The starting design was an antibody Fv modelled against an inorganic diphosphatase from the Terrabacteria group.

Target sequence: MKPDLTFFLGQTVRVVVDRPLGSRHPRWPDLVYPVNYGELPGTVGGDGHPIDAYLLGWDRPVREARGVVTAVIVREDDAEDKLVVGRPGAHWTDAEIMKAVSFQEQYFQARAVR

Starting design: VH: QVQLQESGPGLVKPSETLSLTCTVSGFSVNGSEWHWVRQAPGKGLEWLGVINYNFGPQYNTPFTSRLTISVDTSKNQFSLKLSSVTAADTAVYYCARDKHNYFSHWGQGTLVTVSS VL: EIVLTQSPDFQSVTPKEKVTITCRASQSVDDALHWYQQKPDQSPKLLIKHASTLLSGIPSRFSGSGSGTDFTLTINSLEAEDAATYYCQQSDVLPITFGQGTKLEIK

Predicted structure:
């Protein structure tokens, strides 16, 4: 049973970025990250490793950021749900969230949960 | 609950094709990068190749003519076929899941012996 | 291809001693260097990712350091259960490569 990440909704968290906005995947260069993507240090997600997060609202690459968890990306076909962390003060619809993460989430049965 | 498990014949004759399957539980085979790594008895670890379902396989150079890695999404499995085997291909074969460039999960390994 | 050279190949160690294993890469791999422990008849187990990040559930006596070409795995107070073979692995560039391994035994 994978952990329920909705506990994080509304919390301010720190994300350490390992796929900066605009970067290419090291093995598949056609995969370009349209958002900063990283992990929450010290957490344990559904795969036993730190929980991954998409950063929305940053328009340039960053190495880390603090933001508010605005959604959980629940993958019905995978153990590894993800967080969506937004720039403080910004608002995002479900459609905007899913569009922003679709570059990776299109390969899963995924939905945003608030 | 997350598990990778190798299966396939433990004995293969020289010149034939070694065929193994990794059954993936708890992850979608579509969404990660899946590797095969082997270890000859008493030796170190040797990377064979990787597959991303959406971008295809990449193989270690010595194996490009003999190795096929493929995905079966309906069974949530990925597979290895290594043709024209010799005694040098005797090894424990591991499947592994890639997360952020490290192997987060390994199968238990299966010994394949190439012998007449 | 990036060659990873570990040192030493083998070490016999007294419990409670500090053990240092090095891994040298033939070219920079930044921090894309990971450490695994393998006990006899078992699959490798990830200890440290990205040079220095200790995995959950791994004892704090294990630590990693380094970047670029020179990396170190340290066991600060060796326990009998730490007898195993240790491998470094780079993932910066295909093909993925492993060090030749370092076997630790208890005196």
């Amino acid at each position: 049973m994978k952990p329920d990440l909705t506990f994080f909704l509304g919390q301010t968290v720190r994300v350490v970025v390992d796929r900066p906005l605009g970067s290419r995947h090291p093995r598949w260069p056609d995969l370009v990250y349209p958002v900063n993507y990283g992990e929450l240090p010290g957490t344990v997600g559904g795969d036993g490793h730190p929980i991954d997060a998409y950063l929305l609202g940053w328009d340039r690459p960053v190495r880390e950021a603090r933001g508010v968890v605005t959604a959980v990306i629940v993958r019905e076909d995978d153990a590894e749900d993800k967080l969506v962390v937004g720039r403080p003060g910004a608002h995002w619809t479900d459609a905007e969230i899913m569009k922003a993460v679709s570059f990776q989430e299109q390969y899963f049965q995924a939905r945003a949960v608030r | 609950q997350v598990q990778l498990q190798e299966s396939g014949p433990g004995l293969v004759k020289p010149s034939e094709t070694l065929s193994l399957t990794c059954t993936v539980s708890g992850f979608s085979v579509n969404g990660s990068e899946w590797h095969w790594v082997r270890q000859a008895p008493g030796k170190g670890l040797e990377w064979l190749g990787v597959i991303n379902y959406n971008f295809g396989p990449q193989y270690n150079t010595p194996f490009t003519s003999r190795l096929t890695i493929s995905v079966d999404t309906s069974k949530n499995q990925f597979s290895l076929k290594l043709s024209s085997v010799t005694a040098a291909d005797t090894a424990v074969y591991y499947c592994a899941r890639d997360k952020h460039n490290y192997f987060s999960h390994w199968g238990q390994g299966t010994l394949v012996t190439v012998s007449s | 291809e990036i060659v990873l050279t570990q040192s030493p190949d083998f070490q016999s160690v007294t419990p409670k001693e500090k053990v240092t294993i090095t891994c040298r890469a033939s070219q920079s791999v930044d921090d894309a260097l990971h450490w695994y422990q393998q006990k006899p008849d078992q699959s490798p187990k990830l200890l440290i990712k990205h040079a220095s990040t200790l995995l959950s559930g791994i004892p704090s006596r294990f630590s990693g350091s380094g970047s670029g070409t020179d990396f170190t795995l340290t066991i600060n107070s060796l326990e009998a259960e730490d007898a195993a073979t240790y491998y470094c692995q780079q993932s910066d560039v295909l093909p993925i490569t492993f060090g030749q391994g370092t076997k630790l035994e208890i005196k």

Binder residues are marked HC (heavy chain) or LC (light chain), and unmarked residues belong to the target. Numbering is sequential along each chain. All structures and binding effects here were computed and would need confirming by experiment.

The HC made most of the interface. Its CDR-H3 reached into an acidic patch formed by Asp18, Asp47, Asp52 and Glu80, while CDR-H1 lay along Asp78 and Ala79 and CDR-H2 gathered around Trp28. Both chains met Arg27, and LC Lys49 paired with Glu39.

## Variant 1

HC Asn30→Arg changed a residue that grazed Tyr107, and HC Gln58→Lys one that lay against Trp28 and hydrogen-bonded to the Arg27 backbone. Following these substitutions, the complex was predicted to be about equally stable, and the parent sequence was kept. HC Arg30 stayed peripheral, while HC Lys58 retained the packing without the hydrogen bond, suggesting that the bond mattered little.

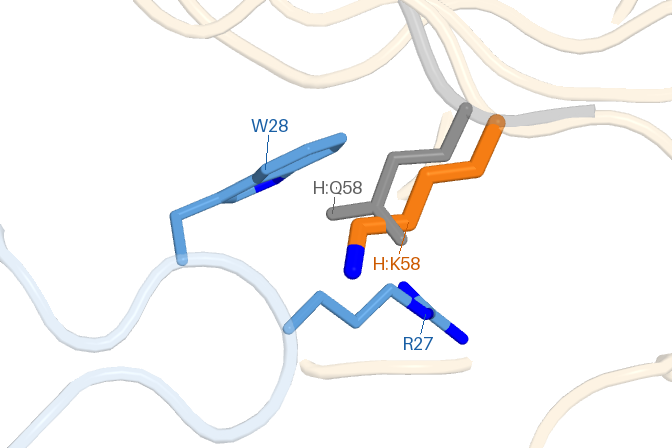
HC Gln58→Lys beside Arg27 and Trp28, with the old side chain gray, the new one orange and target residues blue. The close-ups each come from a single predicted structure, whose polar contacts are dashed; the text follows the consensus of the predictions, so the two can differ.

## Variant 2

LC Ser56→Gly and LC Ser91→Arg replaced serines in faint contact with Val44 and Arg27, respectively. Per the model, the pair probably lowered affinity, and it was dropped. LC Gly56 had no lasting contact, and LC Arg91 brought its positive charge close to Arg27, a likely source of repulsion.

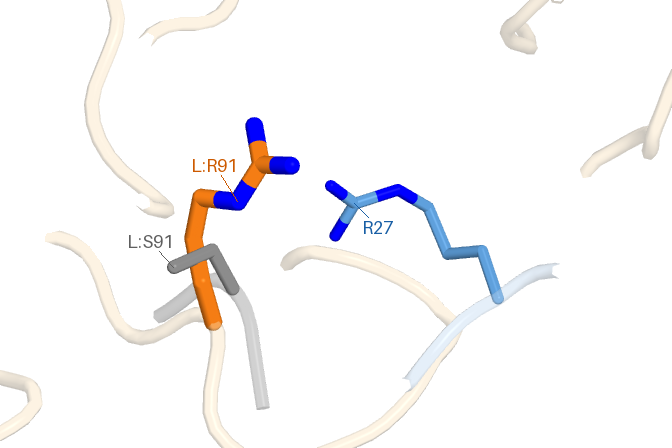
LC Ser91→Arg beside Arg27.

## Variant 3

HC Phe55→Tyr altered a ring resting on Trp28 and Leu31, and LC Leu55→Asp a side chain that brushed His49. The model suggested that affinity ended up lower than before, so neither was kept. HC Tyr55 preserved the packing and LC Asp55 hydrogen-bonded to His49, so the contacts did not explain the decline.

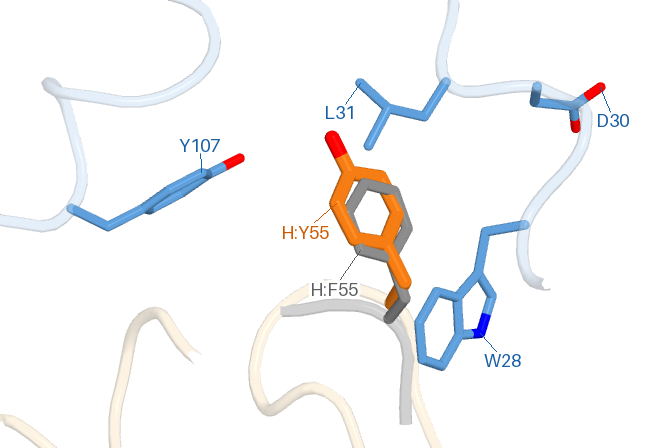
HC Phe55→Tyr with Trp28, Asp30, Leu31 and Tyr107.

## Variant 4

HC Phe55→Trp enlarged the same ring and came with HC Lys99→Ile. The lysine had formed salt bridges with Asp47, Asp52 and Glu80, packed against His49 and hydrogen-bonded to the Pro50 backbone. Against the parent sequence, this variant lost heavily on predicted affinity and was discarded. It could not be placed reliably on the target. Removing a positive charge from among carboxylates was a plausible cause, though the bulkier ring may have contributed.

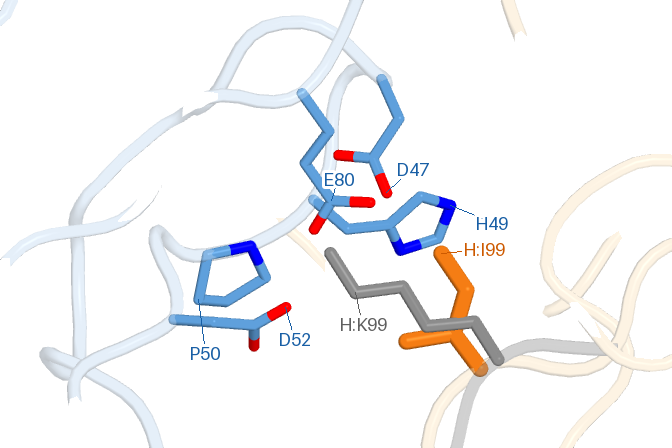
HC Lys99→Ile with Asp47, His49, Pro50, Asp52 and Glu80.

## Variant 5

HC Lys99→Tyr replaced that salt-bridging lysine, while HC Tyr102→His changed a residue at the edge of His49. After these substitutions, the modelled complex was far less stable, and the parent sequence stood. No dependable binding geometry emerged. Tyrosine can donate a hydrogen bond, but it probably could not offset the clustered negative charge as lysine had.

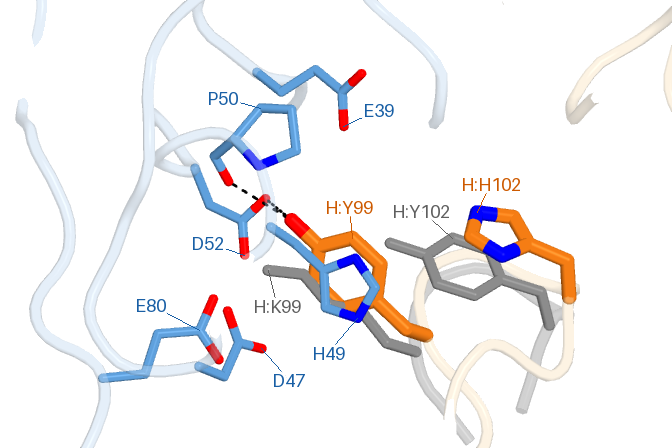
HC Lys99→Tyr and HC Tyr102→His with Glu39, Asp47, His49, Pro50, Asp52 and Glu80.

## Variant 6

HC Arg97→Leu replaced a salt-bridge partner of Asp47 and Glu80, and LC Asp92→Ser a residue that skimmed Pro26. According to the model, the pair probably cut affinity sharply, and it was set aside. The binder's placement was too uncertain to assign contacts. A nonpolar leucine may have been a poor neighbour for the acids, although its effect was not isolated.

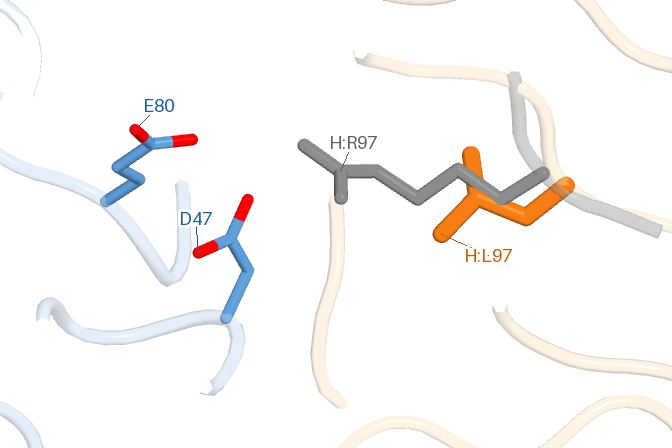
HC Arg97→Leu with Asp47 and Glu80.

## Variant 7

HC Asp98→Glu lengthened a side chain paired with Arg27. HC His100→Thr removed a ring that lay against Tyr37 and hydrogen-bonded to Asp18 and Asp52. The model put affinity far higher than before, and this variant became the parent sequence.

HC Glu98 kept the salt bridge, while HC Thr100 simply packed against Asp18. Elsewhere, backbone hydrogen bonds appeared from HC Phe55 to Trp28 and from LC Ser91 to Arg27, and HC Lys99 settled against Glu80. HC Glu33 gave up its bonds to His25 and Arg27. The longer acid and smaller neighbour may have let the loops seat better, but neither could be credited alone.

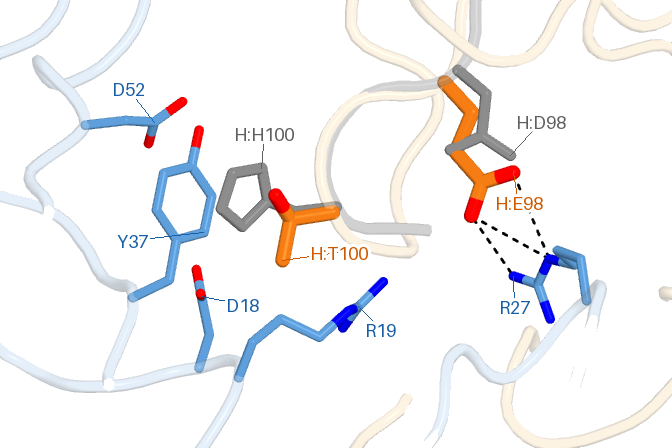
HC His100→Thr and HC Asp98→Glu with Asp18, Arg19, Arg27, Tyr37 and Asp52.

## Variant 8

HC Asn54→His changed a residue lying on Tyr107, and HC Gln58→Lys again replaced the glutamine touching Arg27 and Trp28. The variant roughly tied with the new parent sequence on predicted affinity and was not adopted. Both positions kept their packing. The glutamine's hydrogen bond and the HC Phe55 contact with Tyr107 disappeared, apparently at little net cost.

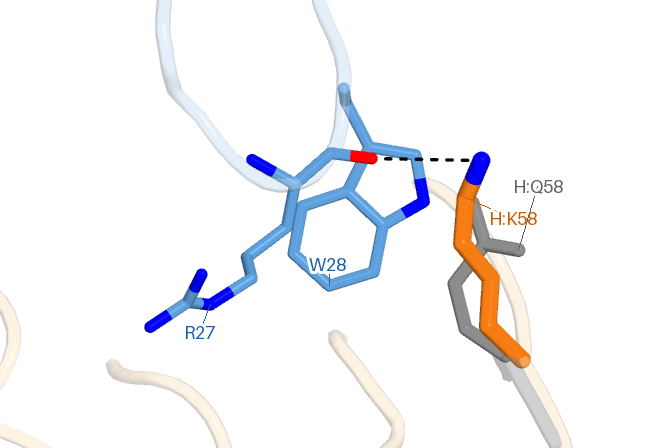
HC Gln58→Lys with Arg27 and Trp28.

## Variant 9

HC Asn52→His altered a neighbour of Trp28, and LC Asp92→Glu a residue that just reached Pro26 and Arg27. With both in place, the computed complex was about as stable, leaving the parent sequence unchanged. HC His52 still met Trp28, and LC Glu92 remained marginal. New hydrogen bonds to His25 and Tyr107 may have balanced losses that included the HC Phe55 backbone bond to Trp28.

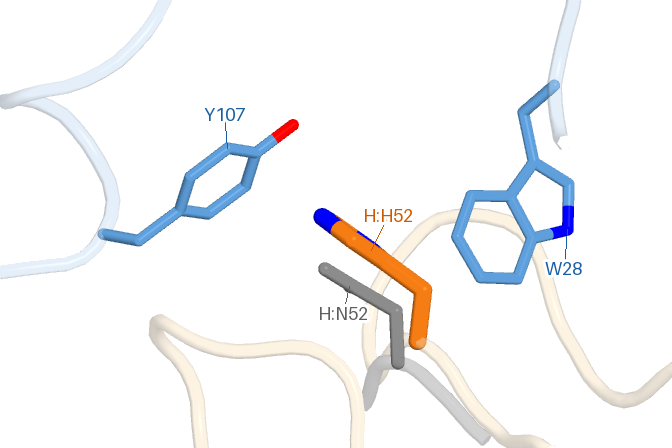
HC Asn52→His with Trp28 and Tyr107.

## Variant 10

HC Glu98→Tyr and HC Lys99→Ile removed the charges that paired with Arg27 and the acidic patch, respectively. Per the model, they probably lowered affinity greatly, and neither was carried forward. The variant had no trustworthy position on the target, consistent with CDR-H3 depending on complementary charge to seat itself.

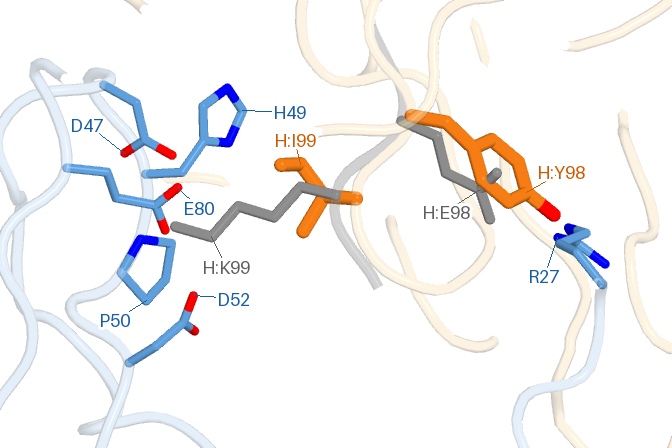
HC Lys99→Ile and HC Glu98→Tyr, laid onto the earlier design's pose, with Arg27, Asp47, Asp52 and Glu80.

## Variant 11

HC Glu33→Lys reversed a charge lying against His25 and Trp28, and HC Asn101→Leu replaced a hydrogen-bond partner of Arg19. The model suggested that this left affinity far lower, so the pair was dropped. HC Lys33 kept the packing, whereas HC Leu101 touched Pro26 in place of Arg19, and packing against Ala79, Glu80 and Tyr107 thinned elsewhere. The missing hydrogen bond, a positive charge near Arg27, or both could have been responsible.

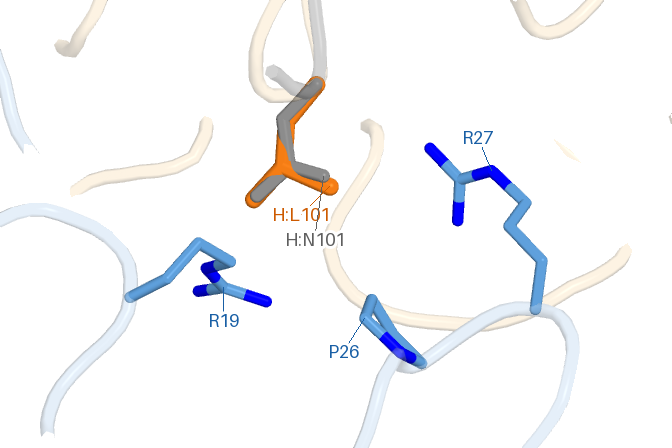
HC Asn101→Leu with Arg19, Pro26 and Arg27.

## Variant 12

HC Thr100→His restored the original residue beside Asp18, while HC Asn101→Asp changed the amide bonded to Arg19. Against the parent sequence, this variant about tied on computed affinity and was not kept. HC His100 regained its bonds to Asp18 and Asp52 and added a backbone bond to Arg19, while HC Asp101 only grazed Arg19 and Arg27. Threonine therefore seemed dispensable for the earlier gain, at least with this neighbour.

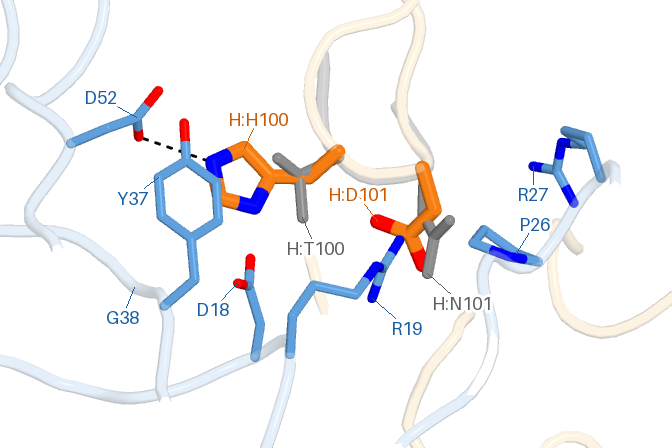
HC Thr100→His and HC Asn101→Asp with Asp18, Arg19, Arg27, Tyr37 and Asp52.

## Variant 13

HC Phe55→Pro replaced the ring spanning Trp28, Leu31 and Tyr107, and HC Arg97→Ile the arginine bridging Asp47 and Glu80. Following these substitutions, the complex was predicted to be much less stable, and both were discarded. HC Pro55 touched only Trp28 and lacked the backbone hydrogen bond, while HC Ile97 made no persistent contact. Proline may have distorted CDR-H2, and isoleucine offered the acids no polar partner.

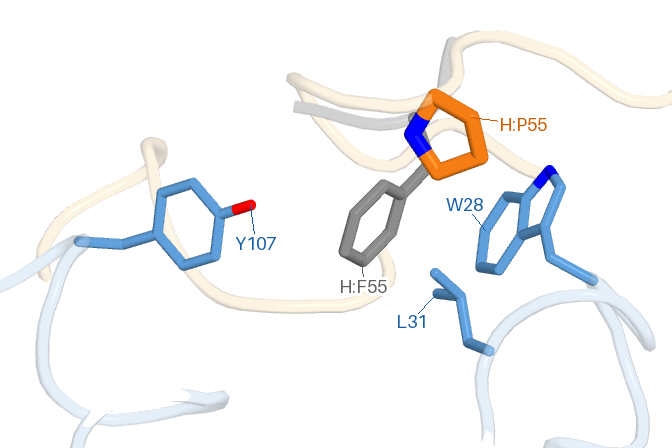
HC Phe55→Pro with Trp28, Leu31 and Tyr107.

## Variant 14

HC Val50→Met extended a side chain that lightly touched Trp28, and LC Leu94→Asp replaced one resting on Arg27. By the model's estimate, the pair probably reduced affinity, and the parent sequence was retained. HC Met50 packed against Arg27 and Trp28, and LC Asp94 formed a salt bridge with Arg27. However, LC Ser91 lost its bond to that arginine, and some packing against Tyr107 and Glu80 vanished. Crowding, or the cost of stripping water from aspartate, may have outweighed the added contacts.

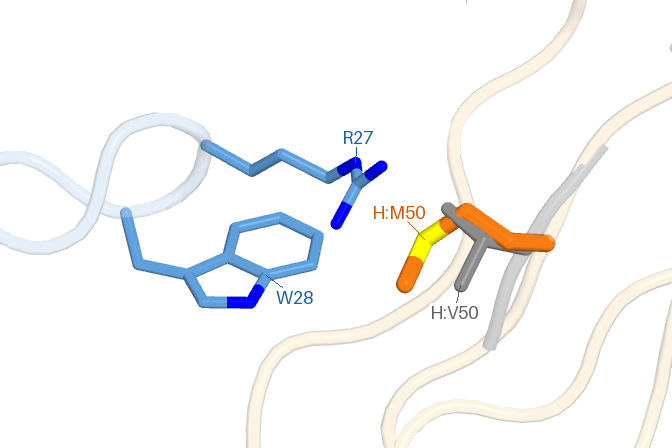
HC Val50→Met with Arg27 and Trp28.

## Variant 15

HC Ser32→Asn changed a residue without any consistent target contact, and HC Arg97→His replaced the partner of Asp47 and Glu80. The model suggested that affinity was higher than before, and both substitutions entered the parent sequence.

HC Asn32 hydrogen-bonded to Asp78 and packed against Phe108. HC His97 scarcely reached Glu80, but HC Val2 now lay against Asp47 and HC Phe27 against Glu80. The arginine's salt bridges were thus dispensable in this setting, perhaps because histidine remained polar while CDR-H1 gained a better hold.

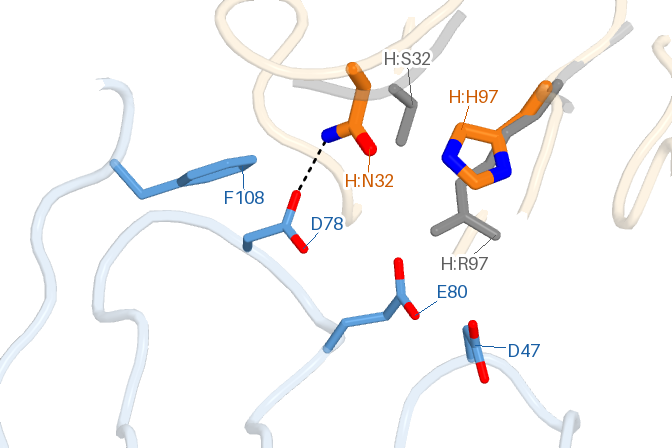
HC Ser32→Asn and HC Arg97→His with Asp47, Asp78, Glu80 and Phe108.

## Variant 16

HC Phe55→Ile replaced the ring on Trp28, Leu31 and Tyr107, and LC Ser91→Arg a residue whose backbone bonded to Arg27. The variant lost to the parent sequence by a wide margin on predicted affinity and was dropped. HC Ile55 kept only its Trp28 packing, LC Arg91 sat near Arg27, and CDR-H1 lost contacts with Asp77, Glu80 and Phe108. Charge repulsion was again a likely factor, possibly compounded by a poor fit of the β-branched isoleucine.

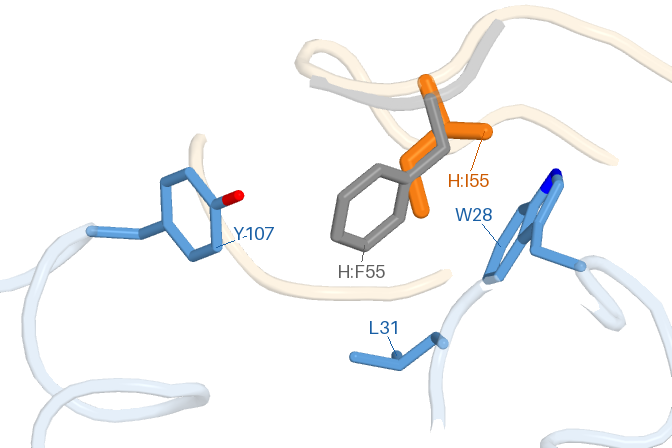
HC Phe55→Ile with Trp28, Leu31 and Tyr107.

## Variant 17

HC Phe55→Leu replaced the same ring, alongside HC Gln58→Lys at the contact with Arg27 and Trp28. After these substitutions, the modelled complex was about equally stable, and the parent sequence stayed. HC Leu55 kept both the packing and the backbone bond with Trp28, HC Lys58 also lay on Trp28, and HC Asn30 gained a bond to the Tyr107 backbone. Holding Trp28 appeared to matter more than having an aromatic ring.

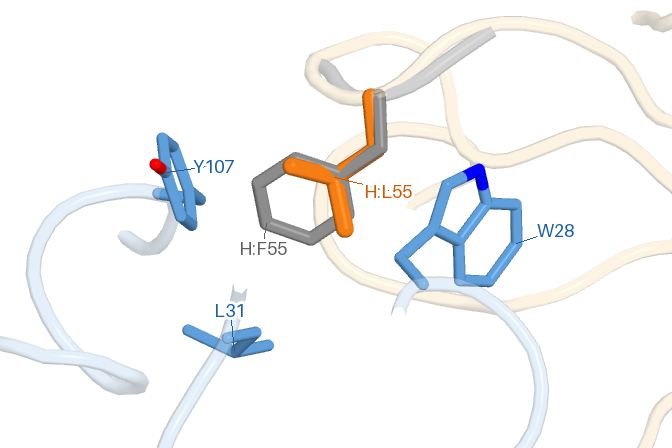
HC Phe55→Leu with Trp28, Leu31 and Tyr107.

## Final design

Variant 15 was the best overall, carrying HC Ser32→Asn, HC Arg97→His, HC Asp98→Glu and HC His100→Thr. It was predicted to bind far better than the starting design, and its interface was modelled with confidence.

Final sequence: VH: QVQLQESGPGLVKPSETLSLTCTVSGFSVNGNEWHWVRQAPGKGLEWLGVINYNFGPQYNTPFTSRLTISVDTSKNQFSLKLSSVTAADTAVYYCAHEKTNYFSHWGQGTLVTVSS VL: EIVLTQSPDFQSVTPKEKVTITCRASQSVDDALHWYQQKPDQSPKLLIKHASTLLSGIPSRFSGSGSGTDFTLTINSLEAEDAATYYCQQSDVLPITFGQGTKLEIK

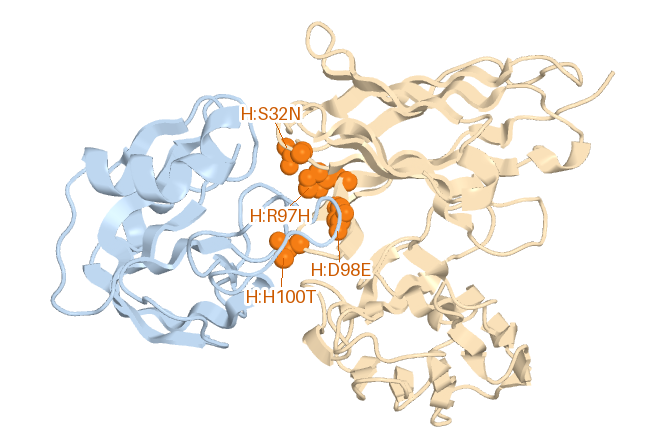
The final complex, with the target pale blue, the binder pale orange and side chains that differ from the start as orange spheres.

## What this target wants

The predictions favored complementary charges in CDR-H3: lysine at HC 99 facing Asp47, Asp52 and Glu80, and an acid at HC 98 facing Arg27. The gains came in pairs, HC Glu98 with HC Thr100, and HC His97 with an HC Asn32 that reached Asp78 and Phe108. Around Trp28, the predictions favored phenylalanine or leucine at HC 55, and tolerated histidine at HC 52 or HC 54 and lysine at HC 58.

They disfavored variants with an uncharged residue at HC 99, an aliphatic one at HC 97 or HC 101, proline or isoleucine at HC 55, or a positive charge near Arg27 at LC 91 or HC 33. Each of these came with a second substitution, so individual blame remained an inference. An added salt bridge or hydrogen bond did not guarantee better predicted binding.